# Designing a minibinder against YhbS

The target was YhbS, a predicted N-acetyltransferase from Enterobacterales.

Target sequence: MEIRDAVASDAASISELIHRVSMQCNFSEVEPCPNWFIESIKPEALKPLIVADDYLWLIAVERGEVTGVLTLFEGNLVKYFFVHPTFQRKGVARALWQQVAPMLRSEISVRSSLFAIPFYEKLGFKRVGEVKFFNGVSFQTMMAQF

Starting binder: MKYAVDILADNEEEIEKAKRVIEENGYVVERIEEIGDDNYRIYIYEKEPSEDPAKEIEKLIVALQHALGSMIHIYREDEDNQ

In silico complex, binder last:
């Protein structure tokens, strides 16, 4: 398993990973994935963010496949934190998190899917406020202090 | 052409940043409405007609995602807010 910064050519693989995990874990027939979310994670939408100075993009790679992604915006917002279902419970998420956690110096936030709340609680995040809804997507704001 | 830009914003600075990005990308901000907790609808229109409005909206989406880091939904006002 290799942990490295993403580059623009990783956009398609990262897009596929986010889409797969989102459909498998975050959306359902009851809460379907809205089109605007699908558009937001297309490779052409991700490429400018991957190379942007105010984003940190780490990926886990195994045998040429992207198995995990961790994205921080402005050093204090977790935007994407996804591990391929086949590679879960194999330390991918821990490896990604351990790479950035020592550098965290302030309050970190995330807008978690309801599915991921227990995962973030295990990392030390706490729920803030109630579950909210944004144009077809349910989320829970969570925060951790470092 | 007229659009609605829905964003999540935690403070006034993020709302002002969204307005600047919208204006820098060739749109005029008509008004802003709070539609829920931290959820804002920014009504915009093209400052000048464009040759490919859909392509220009794609550029705006990218610019807003770059500037805000939050969830963003842009759609034409003549649609039923799908």

All structures and binding effects here were estimated by computation, and none was tested experimentally.

## The second helix and fourth strand

The first round made E58F in the binder's second helix, where Glu58 had no lasting contact with the target. In a word, the prediction was "better", and the variant became the current lead. Phe58 lay against target Glu44 and Ala45, and binder Val62 and His66 also gained contacts. An aromatic ring probably covered this helical surface better than a carboxylate, which Glu44 could repel.

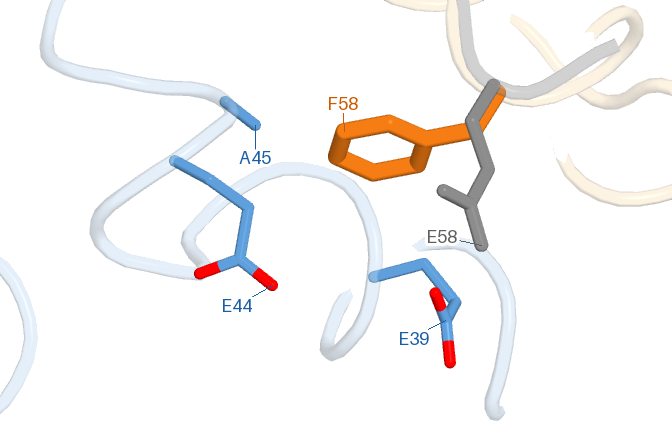
E58F near target Glu39, Glu44 and Ala45, with the old side chain gray, the new one orange and target residues blue. Throughout, dashed lines are the polar contacts of just the one model drawn; only those that persist from model to model count as bonds in the text.

Next came H73Q in the fourth strand. Binder His73 touched target Trp36, Phe134 and Asn135, hydrogen-bonding to the last. The replacement was predicted to impair binding severely and was dropped. Gln73 kept Trp36 and the hydrogen bond but lost Phe134, suggesting that the flat histidine ring mattered beside these aromatics.

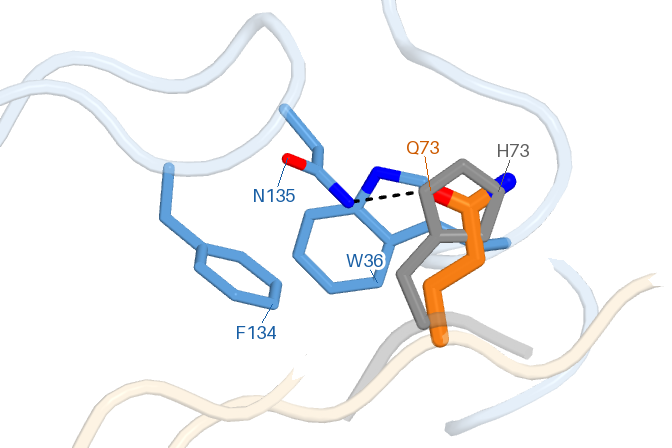
H73Q beside target Trp36, Phe134 and Asn135.

## The sheet and neighboring loop

L8S+N39I+A67L changed binder Leu8, which rested on target Arg111, Phe134 and Phe139; Asn39, which touched target Phe134; and Ala67, which grazed target Phe73. The verdict was "probably a much worse binder", so the current lead stayed. No reliable bound arrangement emerged. Losing leucine's hydrophobic cover was a plausible cause, though no replacement was tested separately.

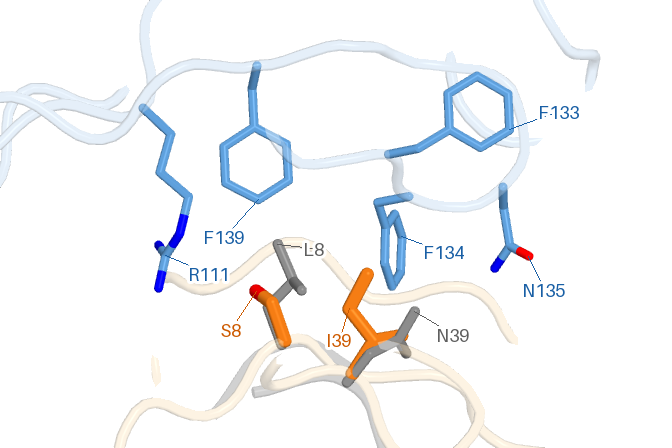
L8S and N39I with target Arg111, Phe133, Phe134, Asn135 and Phe139.

F58L+G69A+S70A followed. Binder Phe58 covered target Glu44 and Ala45, the Gly69 backbone hydrogen-bonded to target Lys79, and Ser70 brushed target Lys79 and Arg111. Swapped into the current lead, the trio sharply weakened modeled binding and was discarded. Leu58 lost target Ala45, Ala69 traded the hydrogen bond for contact with target Phe73, and binder Lys17 lost its salt bridge to target Glu74. Any of these losses could have contributed.

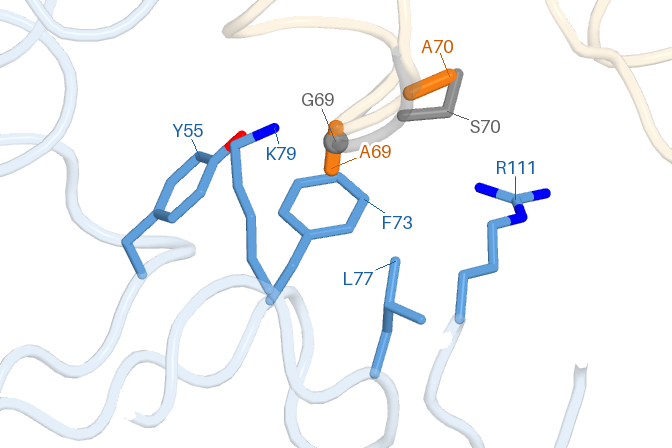
G69A and S70A near target Phe73, Lys79 and Arg111.

M71F altered a binder loop methionine lying on target Trp36, Phe134 and Phe139. The variant was expected to bind about as well as the current lead and was not adopted. Phe71 kept those partners and added target Val137, so this hydrophobic patch apparently accepted a ring without rewarding it.

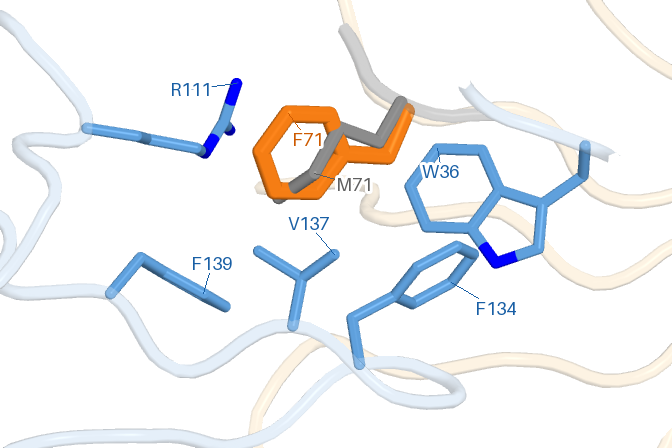
M71F among target Trp36, Phe134, Val137 and Phe139.

## Where the helix meets target Leu49

Another round combined N39V+H66K+H73Q. Binder Asn39 and His73 both touched target Phe134, while binder His66 met target Leu49, Ala52 and Tyr55 and hydrogen-bonded to Asp54. Against the target, the variant's computed performance was on par with the current lead, which was retained. Val39 kept Phe134, Lys66 touched target Pro48 and Ala52, and Gln73 again lost Phe134. Since H73Q alone had been so costly, one or both companions presumably compensated, though the contacts did not show how.

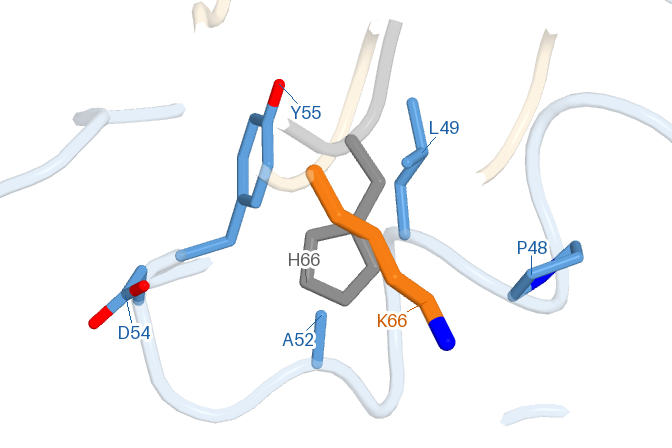
H66K with target Pro48, Leu49, Ala52, Asp54 and Tyr55.

D38E+H66K paired the same histidine replacement with one at binder Asp38, a loop residue salt-bridged to target Lys132. The prediction came down to "better", and both were carried forward. Glu38 bridged to target Arg111 as well as Lys132, and binder Asp37 gained a bridge to Lys132, whereas Lys66 only skimmed the surface. Glutamate's longer reach may have suited this basic patch, but its share of the gain was not isolated.

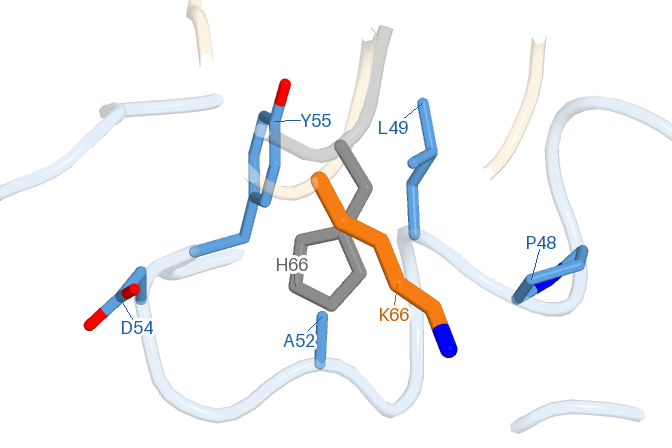
H66K near target Leu49, Ala52, Asp54 and Tyr55.

Q65R replaced binder Gln65, which leaned on target Leu49 and made a backbone hydrogen bond to target Tyr55. By the prediction, it greatly impaired binding, and it was rejected. Arg65 kept both interactions and added hydrogen bonds to target Tyr80 and the Ser40 backbone, while binder Met71 lost target Val137. These contacts did not explain so large a drop; partly burying a charge may have cost more than the new bonds repaid.

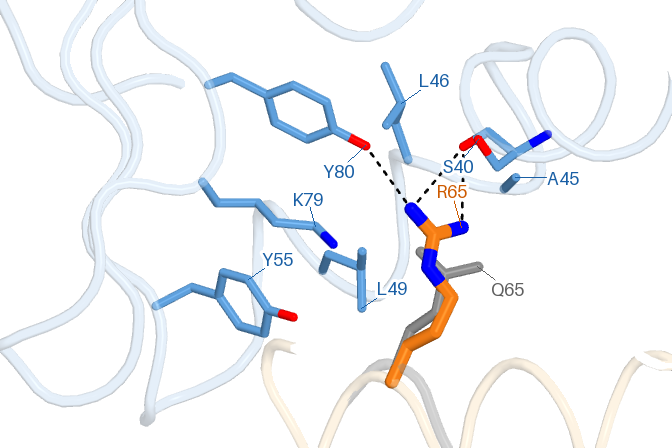
Q65R with target Ser40, Leu49, Tyr55, Lys79 and Tyr80.

## Around target Phe134 and Asn135

H73Q was then tried alone on the updated lead, where His73 still touched target Trp36 and Phe134 and hydrogen-bonded to Asn135. It came out as probably a worse binder, so histidine stayed. Once more glutamine preserved the hydrogen bond and lost Phe134, supporting a role for ring packing.

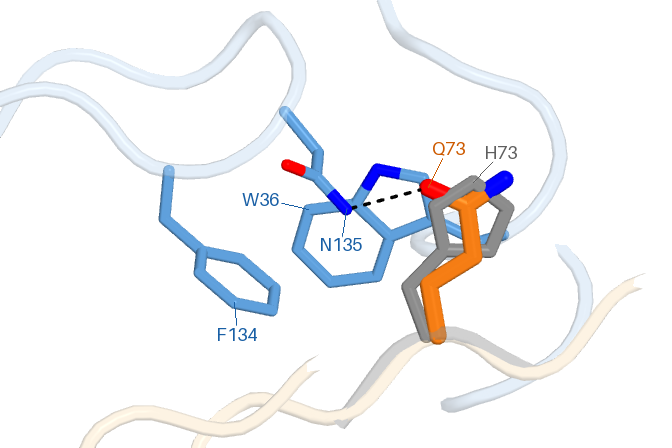
H73Q with target Trp36, Phe134 and Asn135.

N11E+Q65L+H73Q changed that histidine together with binder Asn11, which had no persistent target partner, and Gln65, which sat on target Leu49. Introduced into the current lead, the set reduced predicted binding and was left behind. Glu11 found no partner, Leu65 kept glutamine's contacts, and Gln73 again lacked Phe134. The previous round made H73Q the likeliest cause.

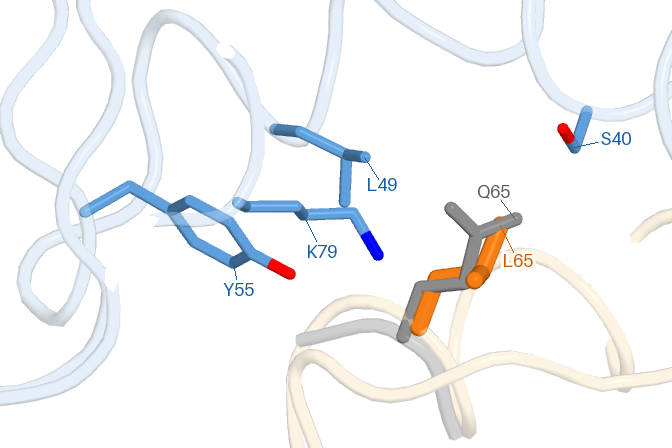
Q65L beside target Ser40, Leu49, Tyr55 and Lys79.

D6K reversed the charge of binder Asp6, a first-strand residue that touched target Phe134 and hydrogen-bonded to Asn135. The variant was expected to bind far less avidly than the current lead and was set aside. It could not be placed on the target with confidence. Lysine is longer than aspartate and its charged tip cannot accept a hydrogen bond, so it probably fitted Asn135 poorly.

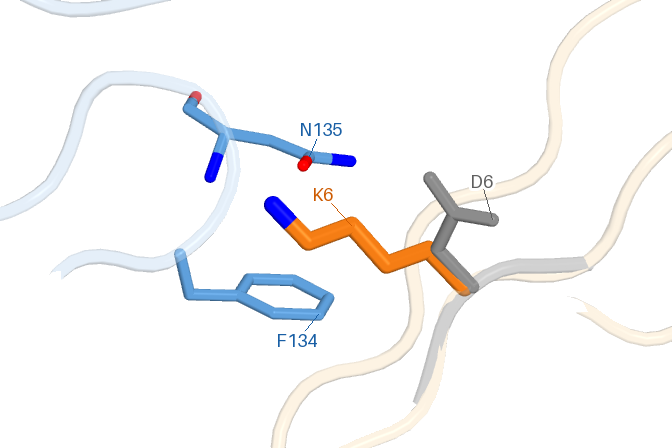
D6K overlaid on the earlier design's pose, with target Phe134 and Asn135.

L8K+Q65L+M71L involved binder Leu8 and Met71, which shared target Phe134 and Phe139, and Gln65, next to target Leu49. In the models it performed far worse than the current lead, which stood. Its bound position was uncertain. Lysine beside target Arg111 and the aromatic rings was a reasonable suspect, echoing the round with L8S, although neither was tried alone.

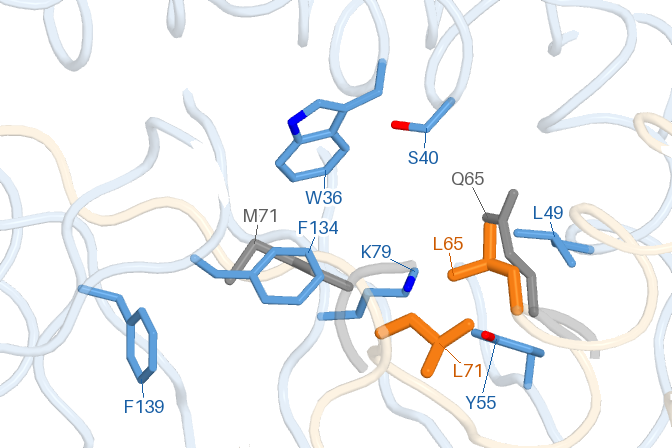
M71L and Q65L overlaid on the earlier design's pose, with target Trp36, Leu49, Phe134 and Phe139.

## The helix face near target Glu39 and Ser40

D10E+I61L+Q65L changed binder Asp10, salt-bridged to target Arg111; Ile61, which lacked a stable target contact; and Gln65, on target Leu49. The predicted result was simply "better", making this the current lead. Glu10 kept the bridge, Leu61 reached target Glu39, Leu65 added target Ser40, and binder Val62 regained target Ala45. Broader helix packing plausibly outweighed the loss of binder Gly69's hydrogen bond to target Lys79, but the credit belonged to the set.

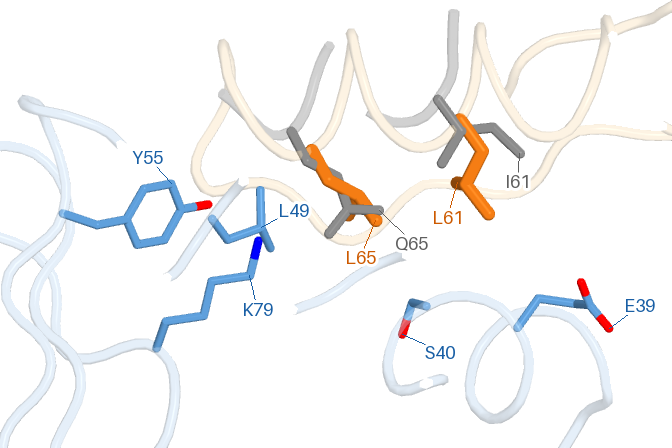
Q65L and I61L with target Glu39, Ser40, Leu49 and Tyr55.

L65I moved the side-chain branch of binder Leu65, which touched target Ser40 and Leu49 and had a backbone hydrogen bond to Tyr55. It made no appreciable difference to predicted binding, so leucine remained. Ile65 preserved these contacts, suggesting that either aliphatic shape fitted.

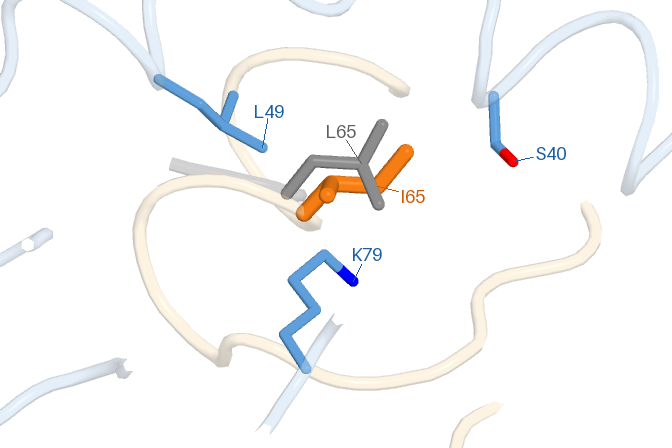
L65I beside target Ser40, Leu49 and Lys79.

L65R+L68P+M71F replaced the same leucine, along with binder Leu68, loosely against target Tyr55, Phe73 and Lys79, and Met71, on the target's aromatic patch. The computed verdict was "much worse", and nothing was kept. The binder sat differently: Arg65 met target Leu56 and salt-bridged to Asp5, while Pro68 and Phe71 held no lasting contacts. Arginine had already fared badly here, and proline may also have distorted the loop.

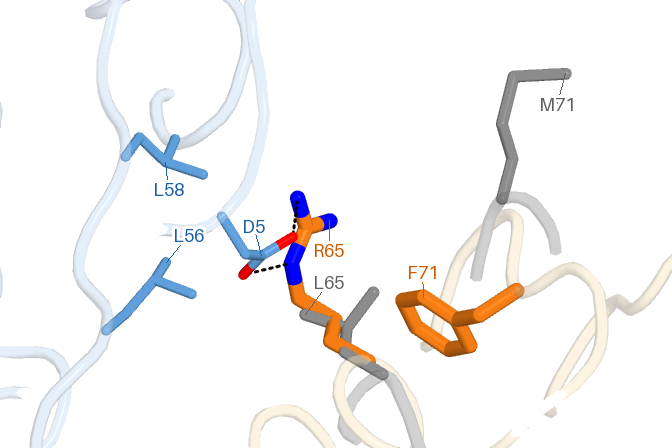
L65R and M71F with the two binders superimposed, showing target Asp5, Leu56 and Leu58.

L65H+I72V altered binder Leu65, on target Ser40 and Leu49, and Ile72, at the fringe of target Trp36 and Phe134. Placed in the current lead, the pair greatly weakened modeled binding and was rejected. His65 lost Ser40, and binder Leu61 and Val62 lost target Glu39 and Ala45, respectively. The polar ring may have unseated the helix, though Val72 could also have contributed.

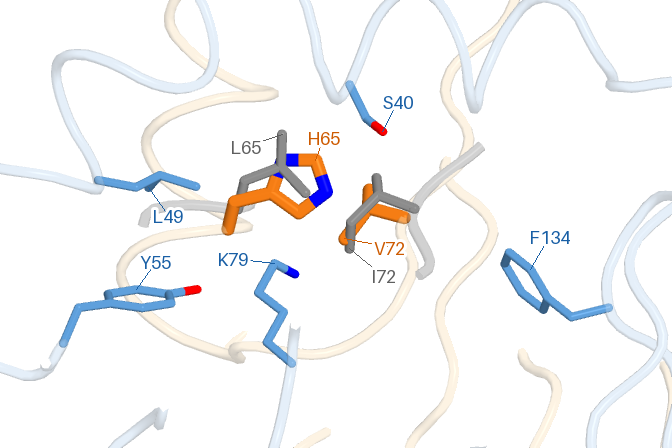
L65H and I72V with target Ser40, Leu49, Tyr55 and Phe134.

## The whole interface

The best design carried D10E+D38E+E58F+I61L+Q65L+H66K. It had a confidently modeled interface and was predicted to bind far better than the starting binder.

Final sequence: MKYAVDILAENEEEIEKAKRVIEENGYVVERIEEIGDENYRIYIYEKEPSEDPAKEIFKLLVALLKALGSMIHIYREDEDNQ

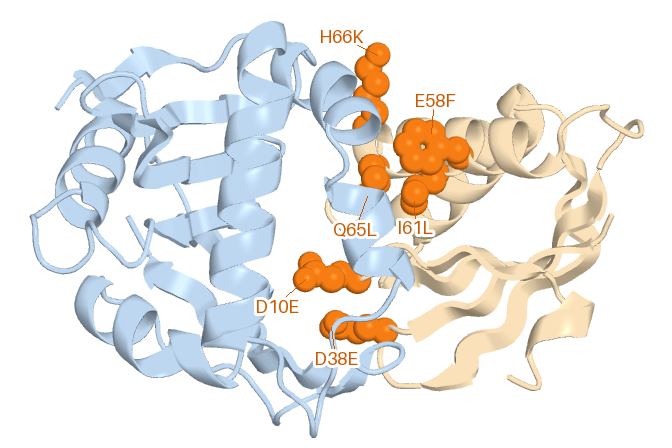
The final complex, with the target pale blue, the binder pale orange and side chains that differ from the start as orange spheres.

The predictions favored covering the target's aromatic patch of Trp36, Phe134 and Phe139 with leucine at binder position 8, methionine or phenylalanine at 71, and histidine at 73. Binder Asp6 and His73 supplied hydrogen bonds to target Asn135. Acidic side chains at binder positions 10, 37 and 38 complemented target Arg111 and Lys132, and binder Lys17 paired with target Glu74.

Along the binder's second helix, the models preferred phenylalanine at 58 and leucine or isoleucine at 65. Leu61 and Lys66 also belonged to the best design, though their individual value was not established.

The predictions argued against lysine at binder position 6, arginine at 65 and, in most settings, glutamine at 73. From combined replacements only, they also discouraged polar residues at 8, histidine at 65 and changes to the loop at 68 to 70. Extra contacts alone did not guarantee stronger predicted binding.